Designing an antibody Fv against AlpA

The target is the putative DNA-binding transcriptional regulator AlpA from Actinomycetes.

Target sequence: MAAATKSRPRPGYANTDQAAAYLGVAKQTLANWRSTGRGPKFSRRGRVVRYRWADLDAWMAGEQR

Starting Fv, numbered sequentially along each chain: VH: QVQLQQSGAEVKKPGSSVKVSCKASGGDFIFWIISWVRQAPGQGLEWMGGIDLFYDITNYAQKFQGRVTITADESTSTAYMELSSLRSEDTAVYYCAQLNRLHWALDYWGKGTLVTVSS VL: SYVLTQPPSASGTPGQRVAISCSGSNSNLGKYNIHWYQQLPGAAPKLLIYSNNKRRSGVPDRFSGSNSGTSASLAISRLQSEDEADYYCAASKYGSIDWVFGGGTKVTVL

Modelled complex:
């Protein structure tokens, strides 16, 4: 197996549509995770939800363990 | 629905090149990771390389380094694998597959493209 | 480069349990996630098990996987005639797009 080179965490934010597409899940799945205390870290200001790209990657890394 | 539509079978002469396409649908292509895996007749699966569009990473198996080029065209949602300096041993079915980021597994597969290398 | 080794064949009669091993070229298999694929004749591979022991949606619970850290295994309980296929283990690490496949195991249902 060739040596793996990991990229640096990408700065910035995803909205719910982008996060769902990135993870390959439905938006409803992310919403359910938010409401049940599961899934990636997010921030909320009013109705606006955003995810750091780095937090999406970190959450997925933790799920692999 | 995630789907990968591959180009049709090809017959090639030794020494030439082949470029196989893999058109993606049912998702947002910019976030995809596409791998290429081949299978010679009666043989096993062999990973050739892959491309992560979001992080702009391309990597190849050592065996194919220097002969394989993997690219993508975001405007057509299509990934490509080009293999040069073809030999009879390159006769195989060439698959594209999408690496699911959530599971980190090759989950969705194209139907394969038969490339036959003969004189 | 890392190599995965599988037995070339395995067989059983309907109702039996068949297990397929997958071993790495060194004892560090526990550093990898092991996935299992079924390939029916003329078809593309189909993901059965991902991340060592997790079943893909729609895969019957008679398929199970494990990774002990030195060897991985796919078990098929209550073997059925439609399980006759080639089975491949594959290794990945999270965050790496690199992959390795085992040589495959042909399962015959007698």
């Amino acid at each position: 197996m060739a040596a793996a080179t990991k990229s640096r965490p990408r700065p910035g934010y995803a909205n719910t549509d982008q996060a769902a597409a990135y993870l390959g899940v439905a938006k409803q799945t992310l919403a359910n995770w938010r409401s049940t205390g599961r899934g990636p870290k997010f921030s909320r200001r009013g109705r606006v939800v955003r995810y750091r790209w780095a937090d999406l990657d970190a959450w997925m890394a933790g799920e692999q363990r | 629905q995630v789907q990968l539509q591959q180009s049709g079978a090809e017959v090639k002469k030794p020494g030439s090149s082949v470029k196989v396409s893999c058109k993606a649908s049912g998702g947002d292509f910019i976030f995809w990771i596409i791998s290429w895996v081949r299978q010679a007749p009666g043989q096993g699966l062999e990973w050739m390389g892959g491309i992560d569009l979001f992080y702009d990473i391309t990597n190849y198996a050592q065996k194919f380094q220097g002969r394989v080029t993997i690219t993508a065209d975001e405007s057509t949602s299509t990934a490509y694998m080009e293999l040069s300096s073809l030999r009879s041993e390159d006769t195989a079915v060439y698959y594209c597959a999408q690496l699911n980021r959530l599971h980190w597994a090759l989950d969705y597969w194209g139907k394969g493209t038969l490339v036959t290398v003969s004189s | 480069s890392y190599v995965l080794t599988q037995p070339p064949s395995a067989s059983g009669t309907p109702g039996q349990r068949v297990a397929i091993s997958c071993s790495g070229s060194n004892s560090n298999l526990g550093k990898y996630n092991i996935h299992w694929y079924q390939q029916l004749p003329g078809a593309a591979p189909k993901l059965l098990i991902y991340s060592n022991n997790k079943r893909r949606s729609g895969v019957p619970d008679r398929f199970s996987g494990s990774n002990s850290g030195t060897s991985a295994s796919l078990a098929i309980s209550r073997l059925q005639s439609e399980d006759e296929a080639d089975y491949y283990c594959a290794a990945s690490k999270y965050g790496s797009i690199d992959w390795v496949f085992g040589g495959g195991t042909k399962v015959t249902v007698l």

All structures and binding effects described here are computed rather than measured.

The heavy-chain Phe31Tyr/Trp104Gln variant is predicted to bind more strongly than the starting design. Tyr31, in CDR-H1, keeps the phenylalanine's packing against target Gln18, Ala21, Tyr22 and Trp53, and adds a hydrogen bond to Gln18. In CDR-H3, Gln104 rests against target Gln64, which the tryptophan only grazed. Other hydrogen bonds rearrange, with heavy-chain Arg101 gaining one to target Gln64 and the light chain losing two. Either change could be responsible, and both are kept in the template on which the next design is built.

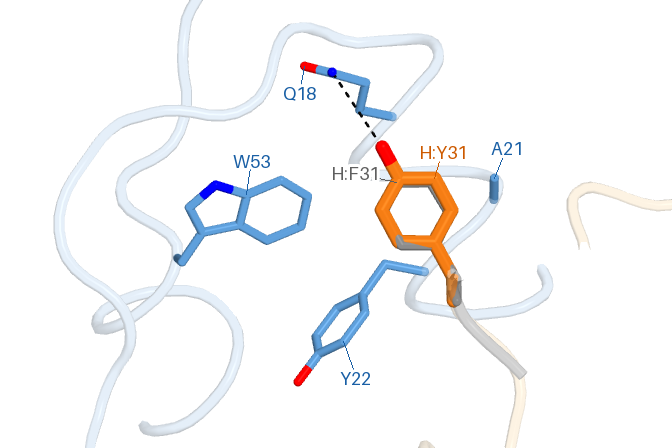
Heavy-chain Phe31Tyr beside target Gln18, Ala21, Tyr22 and Trp53, with the old side chain gray, the new one orange and the target blue. Throughout, dashed lines are the polar contacts of just the one model drawn; a bond that most other predictions lack is treated as absent in the text.

For heavy-chain Tyr31Thr/Gln104Ala, the predicted outcome is a large loss. The complex cannot be modelled with confidence, so there are no new contacts to read. Threonine is probably too short to cover the tyrosine's patch, and alanine offers target Gln64 little. The template stands.

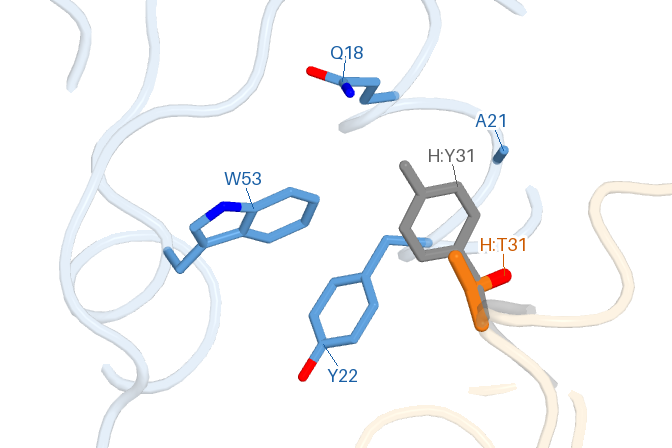
Heavy-chain Tyr31Thr, overlaid on the template's pose, with target Gln18, Ala21, Tyr22 and Trp53.

On prediction, heavy-chain Phe54His with light-chain Asp98Glu leaves binding about the same. His54, in CDR-H2, still lies against target Tyr22 and Trp53 but gives up the phenylalanine's packing and backbone hydrogen bond with Arg10. Light-chain position 98 makes no lasting contact either way. The binder shifts, trading some hydrogen bonds for others, which may explain the even result. Neither change is kept.

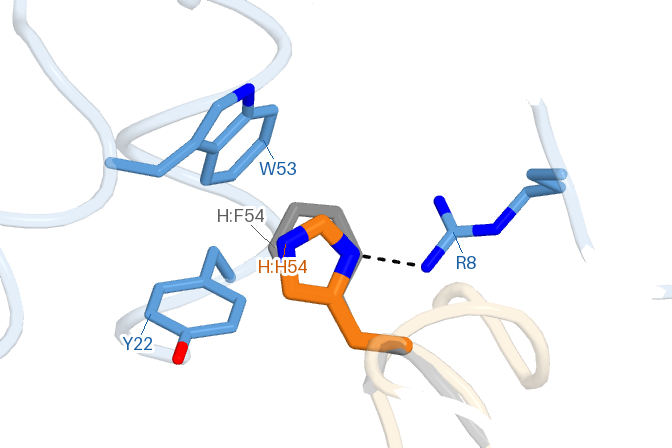
Heavy-chain Phe54His with target Arg8, Tyr22 and Trp53.

The design bearing heavy-chain Tyr31Asn and light-chain Tyr94Ser is expected to fall far short of the template, and it has no reliable pose. Tyr94, in CDR-L3, had packed against target Ala61 and Gln64. Replacing two rings with small polar groups plausibly removes too much contact surface, and both changes are dropped.

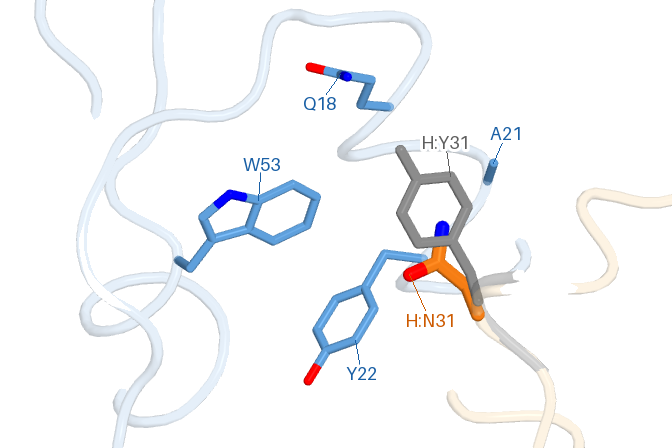
Heavy-chain Tyr31Asn, overlaid on the template's pose, with target Gln18, Ala21, Tyr22 and Trp53.

The heavy-chain Phe54Val, light-chain Tyr94Met variant is a much weaker predicted binder. Val54 touches target Pro9 and Tyr22 but loses Arg10 and Trp53, while Met94 holds Ala61 and loses Gln64. The pose moves, and heavy-chain Tyr31 parts from target Gln18. A new salt bridge from heavy-chain Asp56 to target Arg8 apparently cannot compensate, so the template stays.

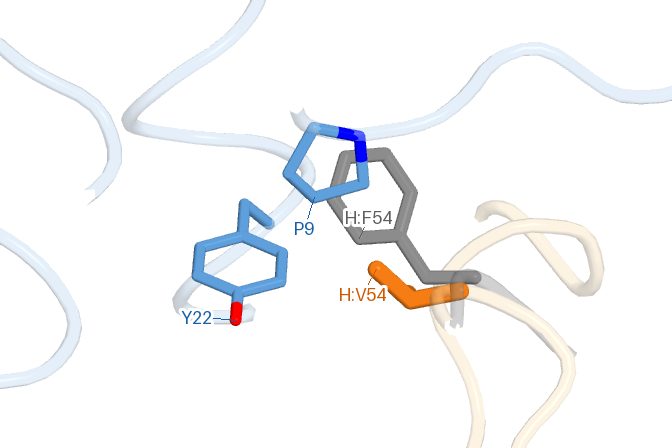
Heavy-chain Phe54Val with target Pro9 and Tyr22.

The computed outcome of heavy-chain Phe54Tyr with light-chain Tyr94Phe is a large loss, with no dependable pose. The pair merely adds one hydroxyl and removes another. The added one might fit poorly among target Arg10, Tyr22 and Trp53, but this design cannot separate the two effects. It is set aside.

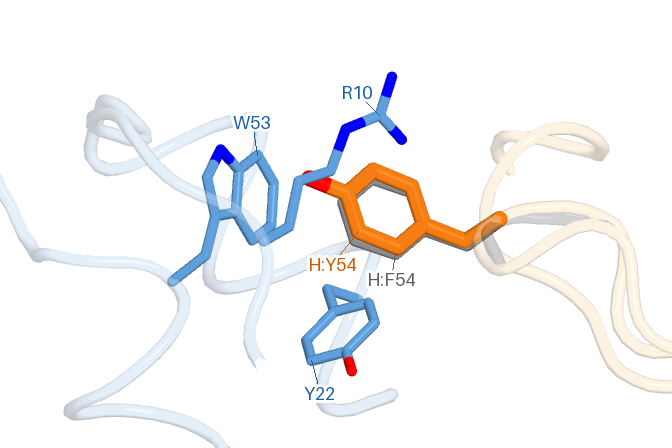
Heavy-chain Phe54Tyr, overlaid on the template's pose, with target Arg10, Tyr22 and Trp53.

Heavy-chain Asn100His with light-chain Tyr94Phe would, as modelled, make binding much stronger. Asn100, in CDR-H3, only brushed target Leu23 and Gly24, whereas histidine packs against Gly24 and hydrogen-bonds to its backbone. Glycine leaves the main chain accessible, which should suit a polar ring. Phe94 now lies against target Gln64 and Arg65. Its presence here casts suspicion on Phe54Tyr in the previous design. Both changes enter the template.

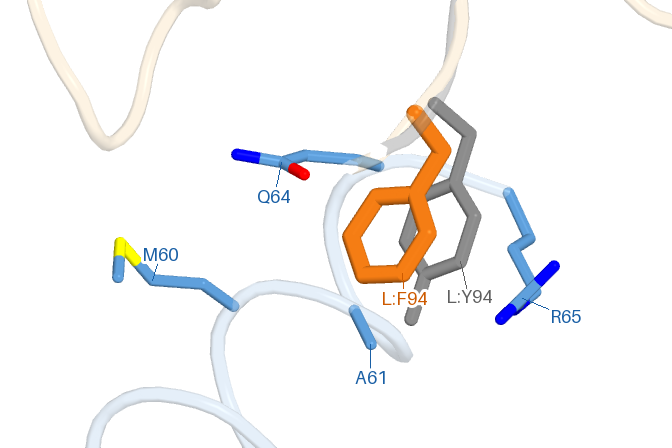
Light-chain Tyr94Phe with target Met60, Ala61, Gln64 and Arg65.

The design carrying heavy-chain Leu53Glu/Asp56Ile is predicted to underperform the template badly. Neither CDR-H2 position had a stable contact before. Now Glu53 forms a salt bridge and a backbone hydrogen bond with target Arg45, and Ile56 packs against the same arginine. However, the pose shifts and light-chain Asn33 loses its bond to the target Gln64 backbone. The new contacts may come at the expense of the overall fit, and the pair is discarded.

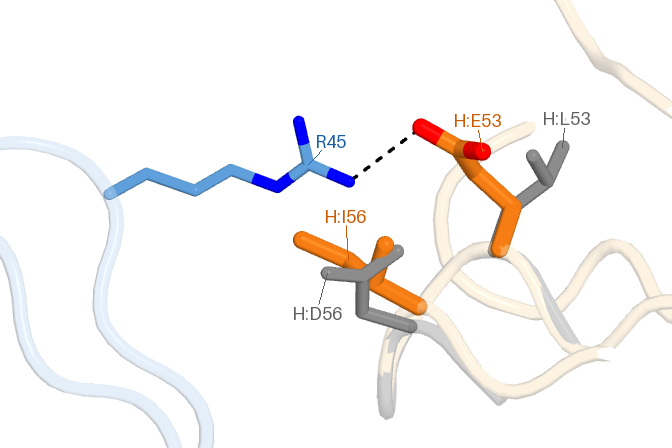
Heavy-chain Leu53Glu and Asp56Ile with target Arg45.

The heavy-chain Tyr31Val, light-chain Phe94Glu variant is expected to bind far more weakly, and its placement is uncertain. Valine probably cannot span the surface from target Gln18 to Trp53, and glutamate puts a charge where a ring met Gln64 and Arg65. Neither is adopted.

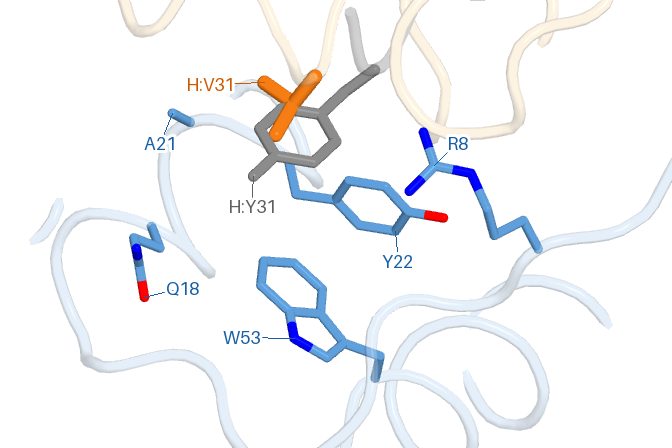
Heavy-chain Tyr31Val with target Arg8, Gln18, Ala21, Tyr22 and Trp53.

For heavy-chain Ile51Val with light-chain Phe94Lys, the predicted outcome is essentially no change. Position 51, in CDR-H2, has no steady contact with either side chain. Lys94 gives up the ring's packing and only skims target Gln64. A ring here therefore seems dispensable, suggesting that heavy-chain His100 supplied much of the earlier gain. The template is unchanged.

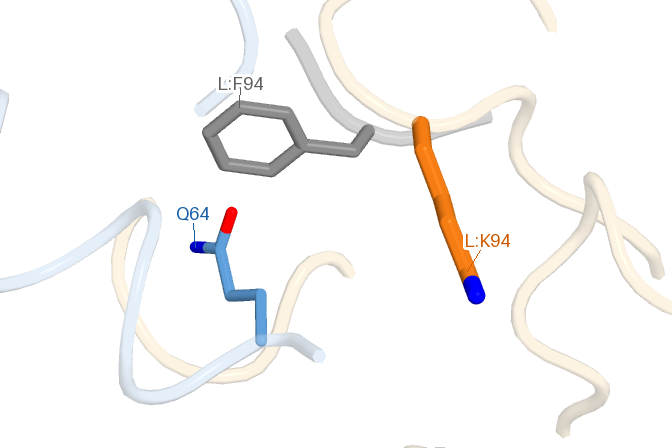
Light-chain Phe94Lys with target Gln64.

By computation, heavy-chain Tyr31Val/Arg101Tyr would weaken binding greatly, leaving no trustworthy pose. Arg101 had packed against target Tyr22 and Met60 while its backbone bonded to Gln64. A rigid ring may not follow arginine's flexible path, but Val31 alone could account for the loss. Both are dropped.

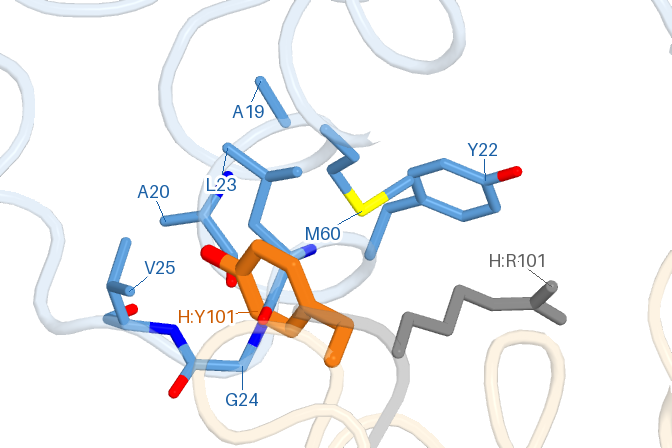
Heavy-chain Arg101Tyr, overlaid on the template's pose, with target Ala19, Ala20, Tyr22 through Val25 and Met60.

The design with heavy-chain Ile57Thr and light-chain Trp99Val is predicted to outperform the template. These positions, in CDR-H2 and CDR-L3, make no persistent target contact before or after, so direct contacts do not explain the gain. Elsewhere, heavy-chain Arg101 gains a hydrogen bond to the target Tyr22 backbone and heavy-chain Leu102 pairs backbone to backbone with target Leu23, while heavy-chain Tyr55 leaves target Arg10. The smaller side chains may let the loops settle differently. Both join the template.

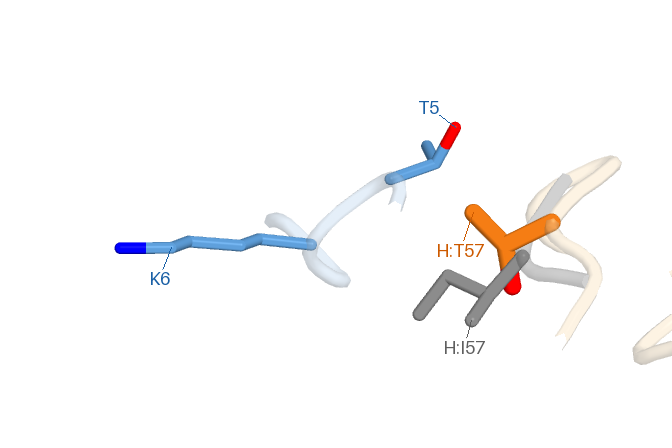
Heavy-chain Ile57Thr with target Thr5 and Lys6.

The heavy-chain Tyr31Phe/Gln104Trp variant, which restores two starting residues, is a far weaker predicted binder. Phe31 covers the same target residues as tyrosine, but Trp104 scarcely reaches target Gln64. Heavy-chain Arg101 loses its bonds to target Tyr22 and Gln64, and heavy-chain Phe54 its bond to target Arg10. The template keeps Tyr31 and Gln104, whose joint value may lie in supporting neighboring contacts.

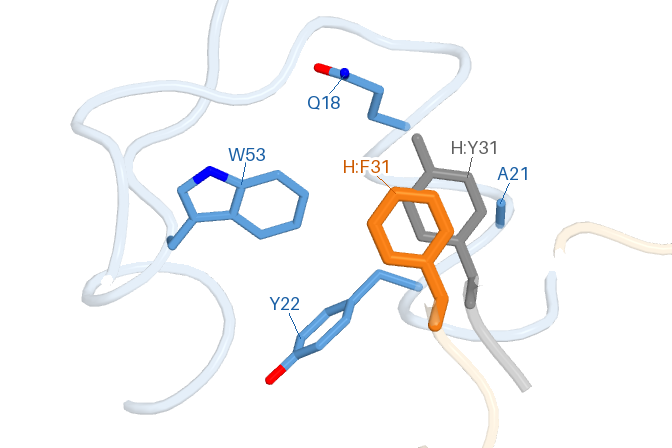
Heavy-chain Tyr31Phe with target Gln18, Ala21, Tyr22 and Trp53.

The modelled outcome of heavy-chain Tyr31Trp/Phe54Trp is a large loss. Both tryptophans retain their predecessors' contacts, so the local picture explains little. Heavy-chain Leu102 does lose its backbone pairing with target Leu23, perhaps because the larger rings alter how the binder sits. The template is retained.

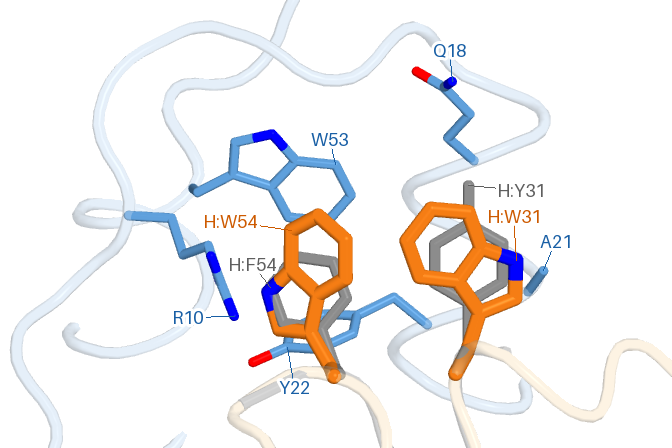
Heavy-chain Tyr31Trp and Phe54Trp with target Arg10, Gln18, Ala21, Tyr22 and Trp53.

On prediction, heavy-chain Arg101Ser/Gln104Leu makes binding much weaker, and no convincing pose emerges. Serine lacks arginine's reach across target Tyr22 and Met60, and leucine sets a nonpolar group beside the polar target Gln64. Either could matter, and neither is kept.

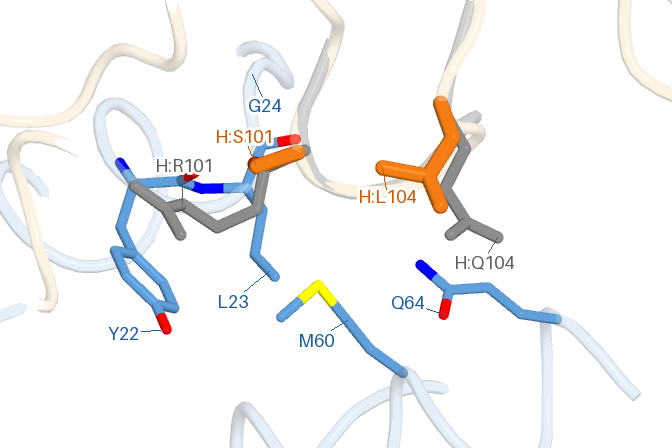
Heavy-chain Arg101Ser and Gln104Leu, overlaid on the template's pose, with target Tyr22, Leu23, Gly24, Met60 and Gln64.

The design bearing heavy-chain Tyr55Arg/Leu102Pro is expected to do far worse than the template. Arg55, in CDR-H2, keeps a hydrogen bond to target Tyr22, replaces the one to Asp57 with a salt bridge, and bonds to Ser7 through its backbone. Pro102 packs against target Leu23, Trp59 and Met60 but loses leucine's backbone bonds to Leu23 and Gln64. Proline has no amide hydrogen and restricts the loop, making it the likelier culprit, although heavy-chain Phe54 also loses its bond to target Arg10. The pair is rejected.

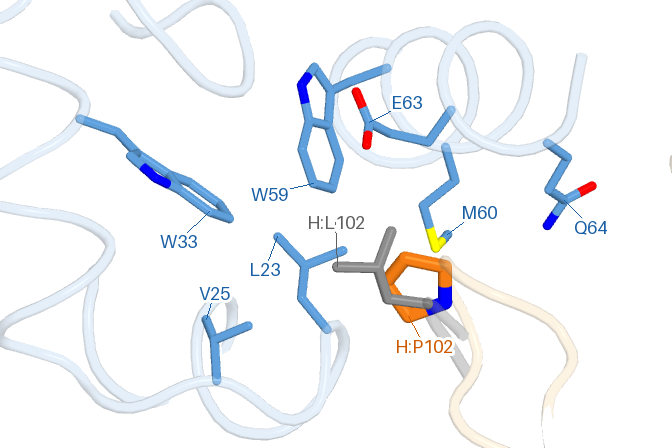
Heavy-chain Leu102Pro with target Leu23, Val25, Trp33, Trp59, Met60, Glu63 and Gln64.

The heavy-chain Phe54Leu/Arg101Leu variant is predicted to be much weaker and cannot be placed reliably. Both original residues pack against target Tyr22, and leucine supplies neither the flat ring of one nor the long, hydrogen-bonding side chain of the other. The template stays.

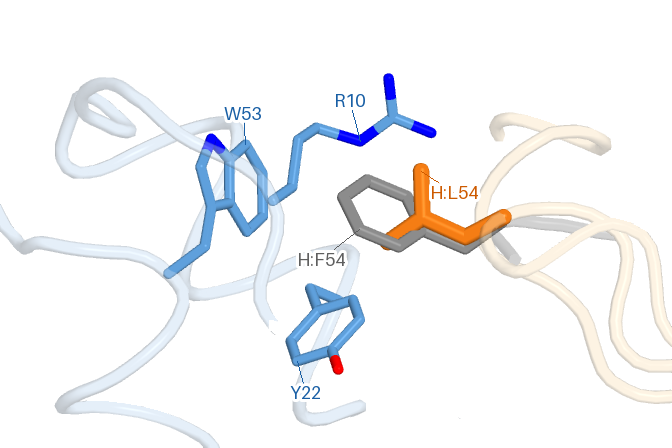
Heavy-chain Phe54Leu, overlaid on the template's pose, with target Arg10, Tyr22 and Trp53.

The best design overall thus combines heavy-chain Phe31Tyr/Ile57Thr/Asn100His/Trp104Gln with light-chain Tyr94Phe/Trp99Val. It has a confidently modelled interface and is predicted to bind far better than the starting Fv.

Final sequence: VH: QVQLQQSGAEVKKPGSSVKVSCKASGGDFIYWIISWVRQAPGQGLEWMGGIDLFYDTTNYAQKFQGRVTITADESTSTAYMELSSLRSEDTAVYYCAQLHRLHQALDYWGKGTLVTVSS VL: SYVLTQPPSASGTPGQRVAISCSGSNSNLGKYNIHWYQQLPGAAPKLLIYSNNKRRSGVPDRFSGSNSGTSASLAISRLQSEDEADYYCAASKFGSIDVVFGGGTKVTVL

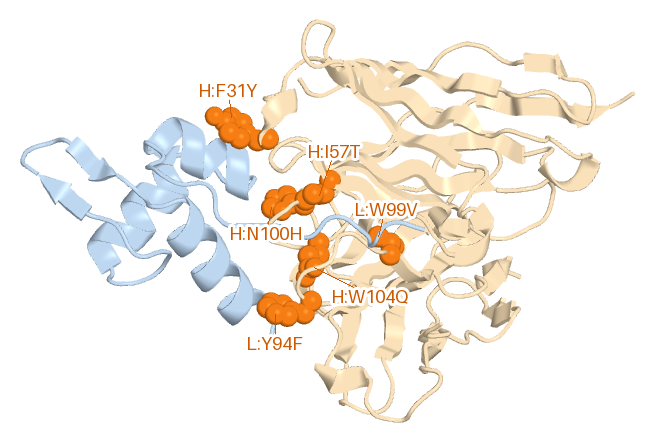
The final complex, with the target pale blue, the binder pale orange and side chains that differ from the start as orange spheres.

The predictions favor medium-sized rings around target Tyr22 and Trp53, namely tyrosine at heavy-chain 31 and phenylalanine at heavy-chain 54, where histidine also seems tolerated. Heavy-chain Tyr55 adds hydrogen bonds to target Tyr22 and Asp57. In CDR-H3 they favor His100, Arg101 and Leu102, which bond to the target backbone from Tyr22 to Gly24, with the latter two also packing against target Met60 and bonding to Gln64. That glutamine is further met by heavy-chain Gln104 and light-chain Asn33 and Phe94, the last apparently replaceable by lysine. The smaller heavy-chain Thr57 and light-chain Val99 are favored together despite making no steady contact.

Since every design changes two positions, the cautions are inferences. On the heavy chain, the predictions argue against small residues at 31, aliphatic residues or tyrosine at 54, paired tryptophans at 31 and 54, replacing Arg101 or Gln104, and proline at 102. They also give no reason to accept a new salt bridge that costs the existing packing and backbone hydrogen bonds.